# Fitting a nanobody to a head-tail adaptor protein

How does a binder grip a surface that mixes exposed backbone, greasy side chains and negative charge? Backbone needs aligned hydrogen-bond partners, nonpolar groups need cover, and carboxylates need compensation for any water they lose. The strands and adjoining loop of this site, on a head-tail adaptor protein from Selenomonadaceae, pose all three problems.

Target: MIIGKLNHRVTLLQYTVVSEDVGFGPQKDWAEVATVWAQVHAPKFQAVAAVGSGDAVIITQGITIRKREDVNKGWRVRLDGRLYNILHVDSSKPAQLTLTTKPVEVDT

Starting nanobody: QVQLVESGGALVQPGGSLRLSCAASGFTARKNLNRWYRQAPGKEREWVAGMPPGNGTPSYEDSVKGRFTISRDDARNTVYLQMNSLKPEDTAVYYCNVLRRGDYWGQGTQVTVSS

In silico complex, binder last:
Amino acid sequence: MIIGKLNHRVTLLQYTVVSEDVGFGPQKDWAEVATVWAQVHAPKFQAVAAVGSGDAVIITQGITIRKREDVNKGWRVRLDGRLYNILHVDSSKPAQLTLTTKPVEVDT
Amino acid sequence: QVQLVESGGALVQPGGSLRLSCAASGFTARKNLNRWYRQAPGKEREWVAGMPPGNGTPSYEDSVKGRFTISRDDARNTVYLQMNSLKPEDTAVYYCNVLRRGDYWGQGTQVTVSS
């Protein structure tokens, strides 16, 4: 379908139990599930409704991968060493998923 | 103190097999997410395989699925990576990792696949 456009490698991550620390119960963190080929789209500006007279804008990163059944909202994608939260999974097309993502913010 | 020591890296011909070992000390491997990463020259370190705590199902990057198997020997507190059907693109330094309150890394073991 879009194989010629899948030219980036991305890692899919799920928030799950990574340590069974006896002192504080199960510890959760982000764990890799798979590394797959992806198409990376141009960033998009999306206006969102805001309370009052102002508008809010978010910048999202679209990422398309081959179809799989396990990827959900709330997962993360690692692309070129950067992490992105998956905000939406569009499974409407055959053979592919398109993920709407937002960069994970890192404090300074 | 948490320590990870990789061993078993070697020069091997394409199509060959190799078993890497990661001896863990200072923590219980069964209770933590253990991973293998690799780094080829000039490339970023990439995730290869993960072994969840307990009886969780291992995970693999797509290019090694069906060829590599991660396993754990609880009595020896050691994590293994069995690598079959090796290809030149598998050439890299392989690193053992544990995730338990941050990442801990071994020093790496060199795998070279070449005729």
């Amino acid at each position: 379908m879009i194989i010629g456009k899948l030219n980036h490698r991305v890692t899919l991550l799920q928030y799950t139990v990574v340590s069974e620390d006896v002192g504080f119960g199960p510890q959760k963190d982000w764990a890799e599930v798979a590394t797959v080929w992806a198409q990376v789209h141009a960033p998009k500006f999306q206006a969102v409704a805001a309370v009052g007279s102002g508008d809010a804008v978010i910048i999202t990163q679209g990422i398309t991968i081959r179809k799989r059944e396990d990827v959900n909202k709330g997962w993360r994608v690692r692309l070129d060493g950067r992490l992105y939260n998956i905000l939406h999974v569009d499974s409407s097309k055959p053979a592919q998923l398109t993920l709407t993502t937002k960069p994970v913010e890192v404090d300074t | 103190q948490v320590q990870l020591v990789e061993s078993g890296g070697a020069l091997v011909q394409p199509g060959g097999s190799l078993r890497l070992s990661c001896a863990a000390s200072g923590f219980t491997a069964r209770k933590n997410l253990n991973r293998w990463y690799r780094q080829a020259p000039g490339k970023e370190r990439e995730w290869v395989a993960g072994m969840p705590p307990g009886n969780g199902t291992p995970s693999y990057e797509d290019s090694v699925k069906g060829r590599f198997t991660i396993s754990r020997d609880d009595a020896r507190n050691t994590v293994y990576l069995q690598m079959n059907s090796l290809k030149p693109e598998d050439t890299a330094v392989y690193y053992c990792n544990v995730l338990r309150r941050g990442d801990y890394w071994g020093q790496g073991t060199q795998v070279t696949v070449s005729s």

All complexes here are computer models, so every outcome is a prediction rather than a measurement. Numbering runs sequentially along each chain, without an antibody scheme. Each variant alters the current lead, initially the starting nanobody, and every changed position belongs to the binder.

## R to E at position 101

Is the binder expected to attach better after R to E at position 101?

Result: No, it is predicted to attach far less well. R101, in CDR3, only grazes target F24, yet the glutamate variant has no reliable pose. Reversing a charge near an acidic loop may be the cost.

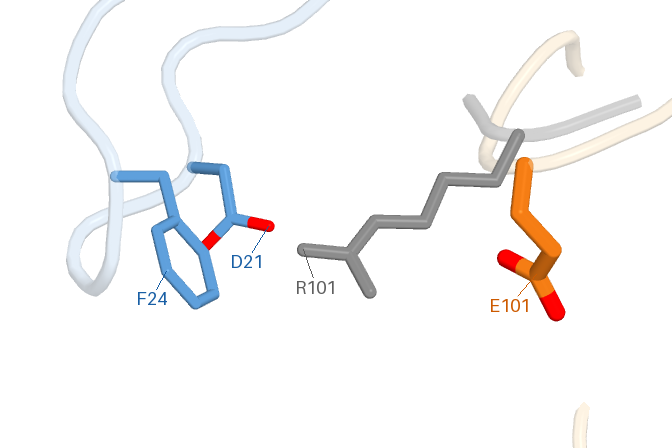
R to E at position 101, overlaid on the lead's pose near target D21 and F24, with the old side chain gray, the new orange and target residues blue. Dashes in these pictures mark polar contacts in a single prediction; the text follows the consensus of the predictions, so the two can differ.

## R to H at position 35, R to N at position 101

Do these changes improve predicted binding over the current lead?

Result: No, predicted binding declines sharply. R35, in CDR1, forms a salt bridge with target E32, which a shorter, mostly neutral histidine would struggle to replace. No dependable complex emerges, and either change could be responsible.

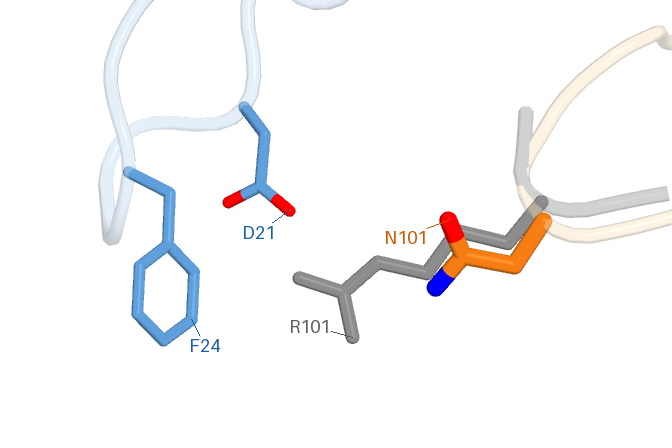
R to N at position 101, overlaid near target D21 and F24.

## N to V at position 32

Does this variant show enhanced affinity in the model?

Result: No, computed affinity is greatly diminished. N32, in CDR1, hydrogen-bonds to target S19, something valine's side chain cannot do. That may explain why the model cannot place the variant convincingly.

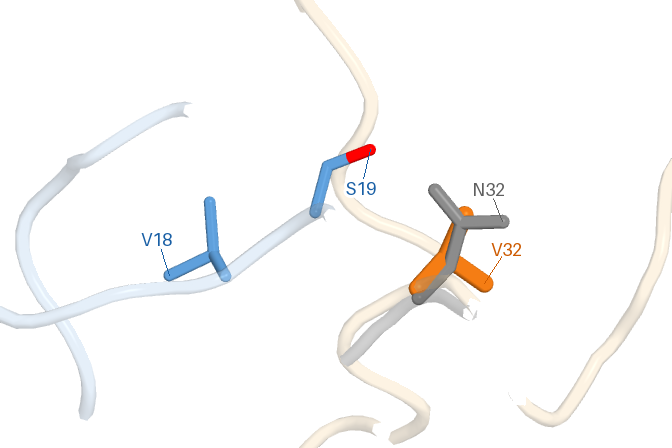
N to V at position 32, overlaid near target V18 and S19.

## L to V at position 33, R to Y at position 35

Is this pair expected to improve, impair or maintain binding?

Result: It is predicted to impair binding severely. L33, in CDR1, lies against target V18, and their backbones hydrogen-bond. Valine shortens that side chain while tyrosine removes the charge facing target E32. The pose becomes uncertain, and the two effects cannot be separated.

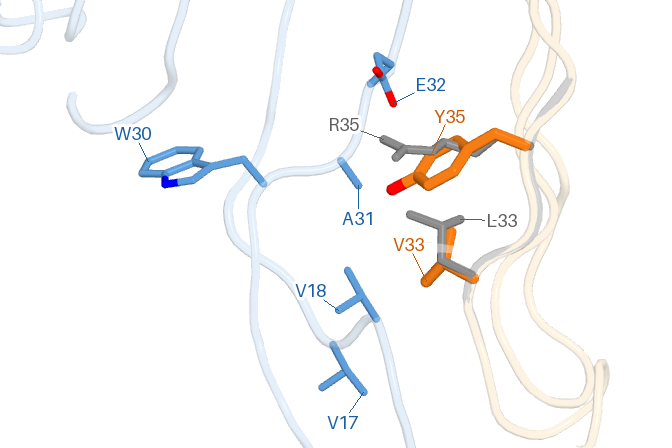
L to V at position 33 and R to Y at position 35, overlaid near target V18 and E32.

## L to Y at position 33, S to F at position 59

Would these changes be a gain or a loss?

Result: A predicted gain, and this variant becomes the current lead. Y33 keeps the backbone bond and packing with target V18 and also reaches A31. In CDR2, F59 gives up serine's hydrogen bond to the target E32 backbone but still rests on V33. Binder N32 now packs against target S19 too. The rings plausibly cover more nonpolar surface, though neither earns the credit alone.

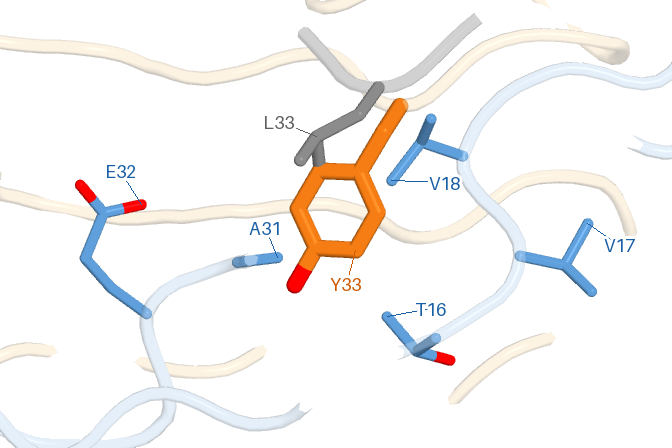
L to Y at position 33, beside target V18 and A31.

## Y to V at position 33, F to I at position 59

Is the binder predicted to attach better with these replacements?

Result: No, it is expected to attach much less well, with no trustworthy pose. Both rings give way to smaller, branched side chains, which may cover target V18, A31 and V33 poorly. Being hydrophobic is apparently not enough for this pair.

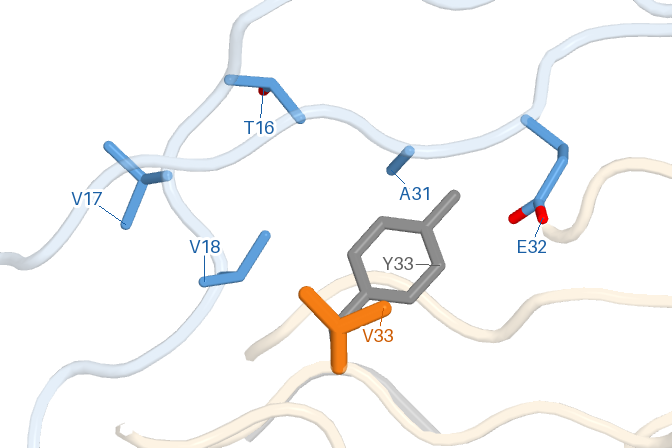
Y to V at position 33, overlaid near target V18 and A31.

## R to W at position 100

Has predicted binding improved with tryptophan here?

Result: No, modelled binding falls steeply. In the current lead, R100 of CDR3 forms a salt bridge with target D21. Tryptophan offers bulk without charge, a likely reason the variant finds no convincing fit.

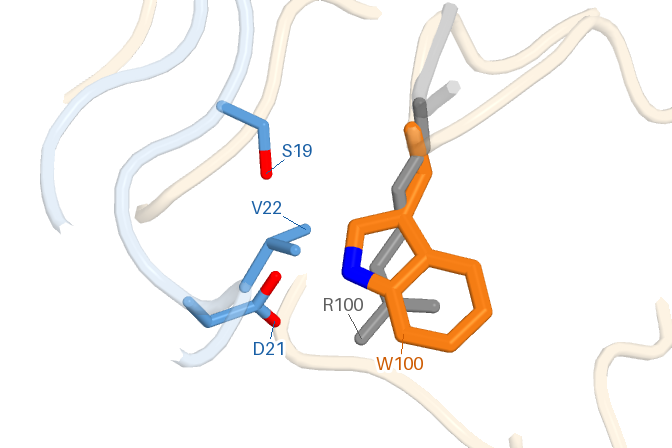
R to W at position 100, overlaid near target D21 and V22.

## K to S at position 31, R to S at position 101

Do two serines enhance computed affinity?

Result: No, predicted affinity is much diminished. K31, in CDR1, pairs its backbone with target E20 and lies against E20 and D21, while R101 now rests on target V22. Two long, positive side chains disappear together, and no reliable pose remains to tell their contributions apart.

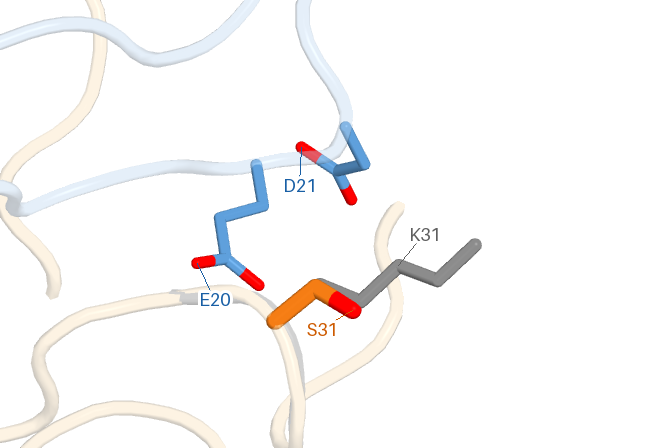
K to S at position 31, overlaid near target E20 and D21.

## F to M at position 59

Is methionine expected to improve, impair or maintain binding?

Result: It is predicted to impair binding, though less drastically than the serine pair. M59 touches target V33 just as F59 does, so the contacts do not explain the drop. A rigid, flat ring may simply fit better than a flexible chain.

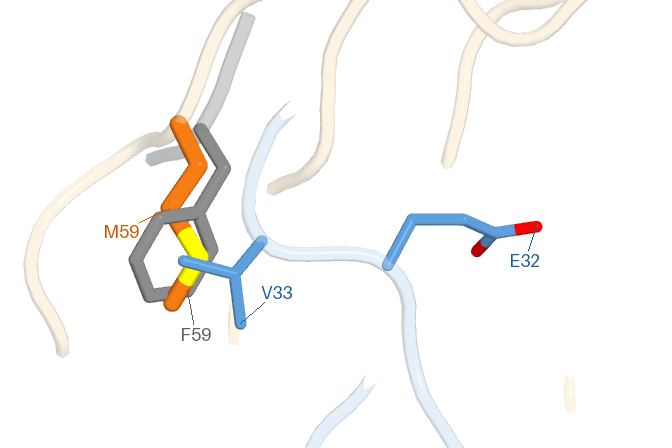
F to M at position 59, beside target E32 and V33.

## N to I at position 32

Would isoleucine be a gain or a loss?

Result: A large predicted loss. In the current lead, N32 hydrogen-bonds to target S19 and D21. I32 still packs against S19 but makes neither bond, and binder W47 loses touch with target V33. Together with the valine variant, this suggests that the position needs polar bonding.

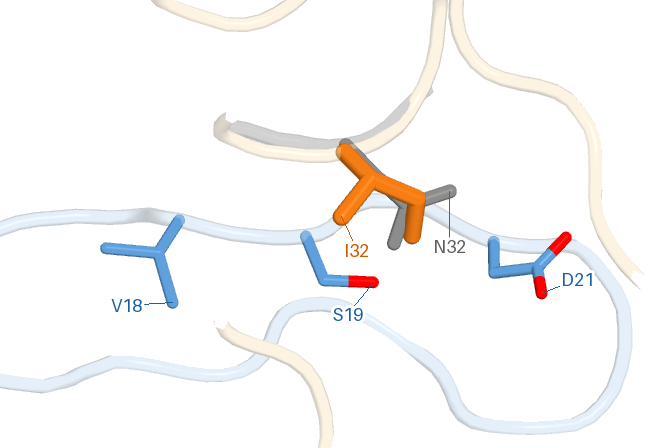
N to I at position 32, beside target S19 and D21.

## K to N at position 31

Is the binder expected to attach better after this change?

Result: No, the model has it attaching far less well. Lysine's contacts with target E20 and D21 vanish, and N31 merely brushes Q14, E69 and D70, implying a shifted pose. Binder N32 also stops resting against target S19. Asparagine has the same backbone atoms, so lysine's length or charge probably helps hold them in place.

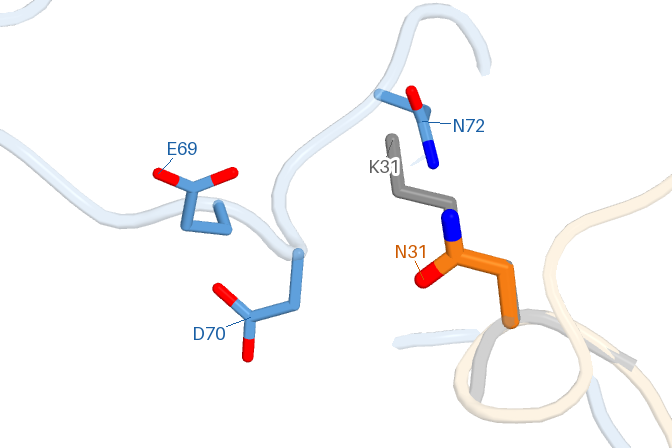
K to N at position 31, with the old binder laid onto the new pose near target E69 and D70.

## T to S at position 28, R to H at position 100

Does this version improve on the current lead?

Result: No, computed binding declines heavily, and the placement is unreliable. Binder T28, in CDR1, makes a backbone hydrogen bond with target D21, which serine could in principle keep. Losing R100's salt bridge to D21 is the likelier cause, but this pair cannot establish that.

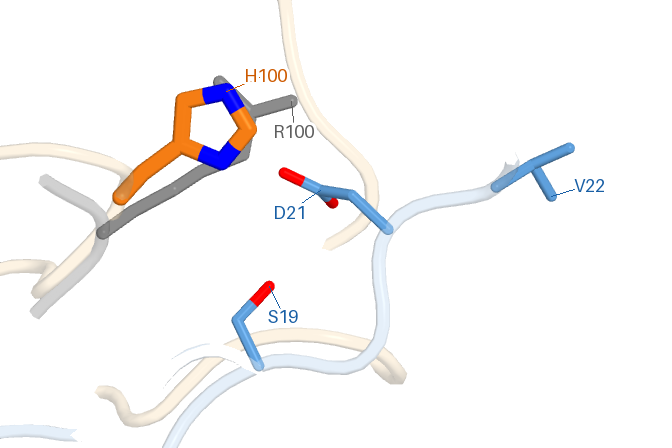
R to H at position 100, near target S19 and D21.

## R to K at position 35, L to V at position 99

Does this variant show enhanced predicted affinity?

Result: No, expected affinity is sharply diminished, with no credible pose. Lysine keeps the charge facing target E32 but lacks arginine's forked hydrogen-bonding group. Valine shortens L99, the CDR3 residue lying against target V18 and D29. Either loss of reach could matter.

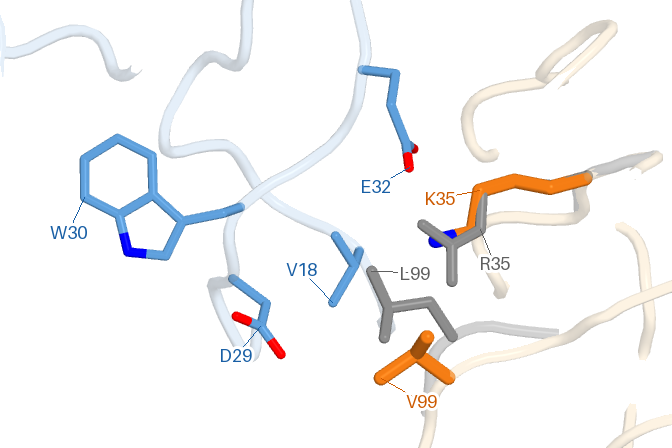
R to K at position 35 and L to V at position 99, overlaid near target V18, D29 and E32.

## T to I at position 28, N to S at position 32

Do these changes improve, impair or maintain modelled binding?

Result: They are predicted to impair it greatly. Serine is polar but may be too short to span target S19 and D21 as N32 does, while isoleucine adds nonpolar bulk near D21. Without a dependable complex, both explanations remain open.

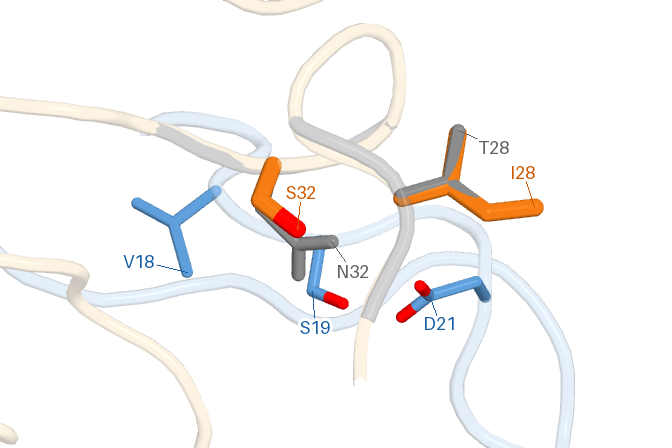
T to I at position 28 and N to S at position 32, overlaid near target S19 and D21.

## R to S at position 101

Is this change, on its own, a gain or a loss?

Result: A large predicted loss, leaving no secure pose. R101's modest contact with target V22 hardly explains so much. Since glutamate also fares badly here, arginine's charge or its influence on CDR3 shape may matter. This change alone could account for the earlier serine pair's decline.

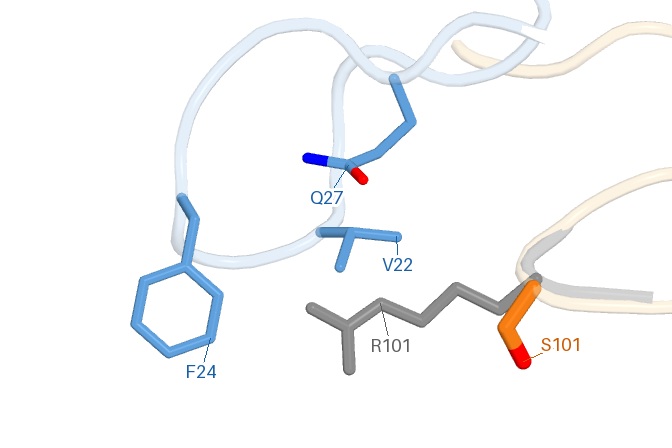
R to S at position 101, overlaid near target V22 and F24.

## Y to F at position 33, R to Y at position 100

Is the binder expected to attach better with this pair?

Result: No, predicted attachment is far weaker and its geometry uncertain. Phenylalanine keeps a ring for target V18 and A31, while tyrosine removes the charge facing D21. With both changed, we cannot tell whether Y33's hydroxyl matters.

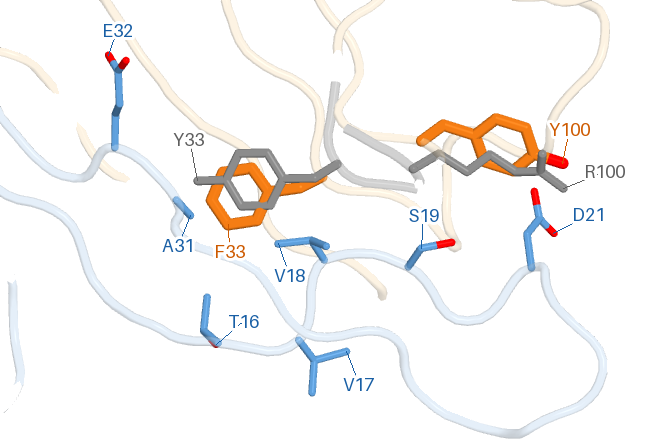
Y to F at position 33 and R to Y at position 100, near target V18, D21 and A31.

## K to Y at position 31

Has predicted binding improved with tyrosine here?

Result: No, modelled binding declines steeply, and the variant cannot be placed reliably. Tyrosine is large but neutral, so bulk apparently cannot replace a flexible, positive chain beside target E20 and D21.

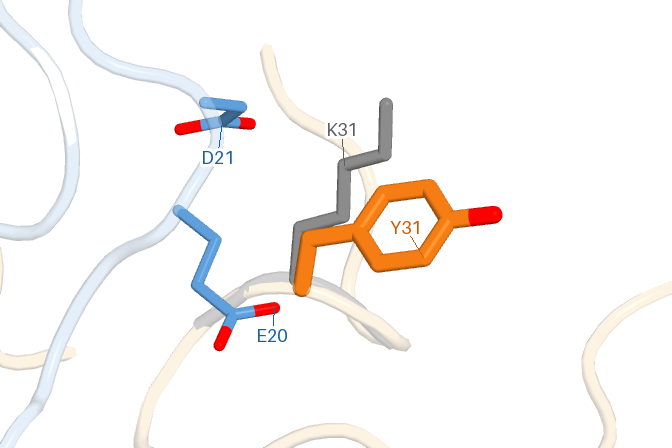
K to Y at position 31, overlaid near target E20 and D21.

## F to N at position 59, R to N at position 100

Do two asparagines enhance predicted affinity?

Result: No, computed affinity is greatly diminished, with no convincing pose. The binder gives up both its ring against target V33 and its salt bridge to D21. Single changes at each position have already proved costly, so both may contribute.

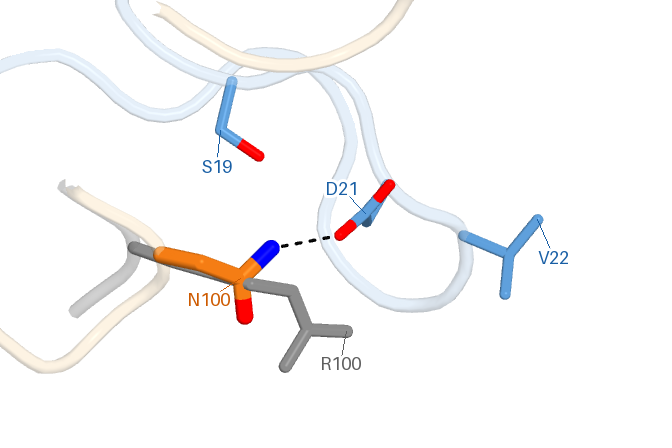
R to N at position 100, near target S19 and D21.

## L to M at position 99

Is methionine here expected to improve, impair or maintain binding?

Result: It is predicted to improve binding, and this variant becomes the current lead. M99 touches the same target residues as leucine, V18 and D29. Elsewhere, binder D62 gains a backbone hydrogen bond with target T35, and R100 adds packing against D21. The unbranched chain may let the interface settle more closely.

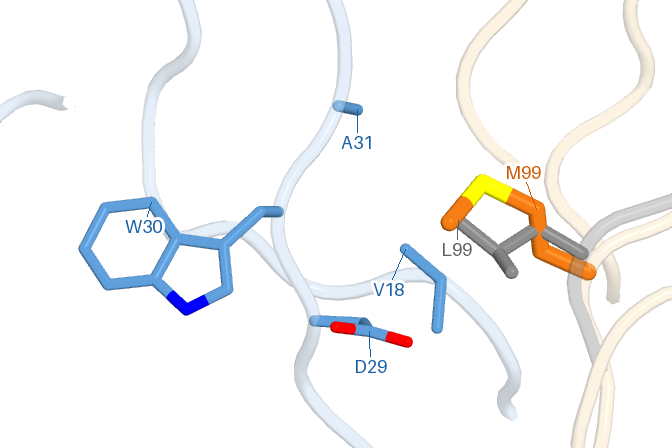
L to M at position 99, beside target V18 and D29.

## What this target wants

The best design carries L to Y at position 33, S to F at position 59 and L to M at position 99. Its predicted binding is far better than the starting nanobody's, although confidence in the interface is only moderate.

Final nanobody: QVQLVESGGALVQPGGSLRLSCAASGFTARKNYNRWYRQAPGKEREWVAGMPPGNGTPFYEDSVKGRFTISRDDARNTVYLQMNSLKPEDTAVYYCNVMRRGDYWGQGTQVTVSS

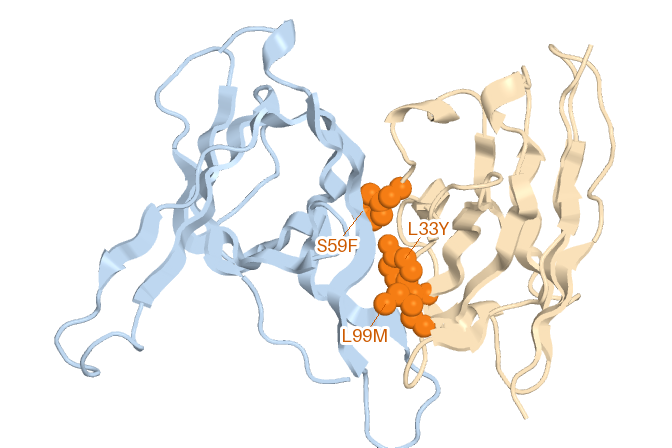
The final complex, with the target pale blue, the binder pale orange and the changed side chains as orange spheres.

The predictions favor backbone pairing from binder positions 31 and 33 to target E20 and V18, with N32 between them bonding to S19 and D21. Around the acidic loop they favor long, positive side chains: K31, R100 and R101. For packing, they prefer Y33 and M99 against target V18 and a phenylalanine at 59 against V33.

Binder R35 and Y37 engage target E32, W47 covers E32 through T35, and E61 pairs with target R9. These contacts persist, but none is tested alone.

The models argue against removing positive charge near the acidic loop, putting a nonpolar side chain at 32, or trading away the ring at 59. Short, branched replacements at 33 and 99 also look unpromising, though that evidence comes only from paired changes.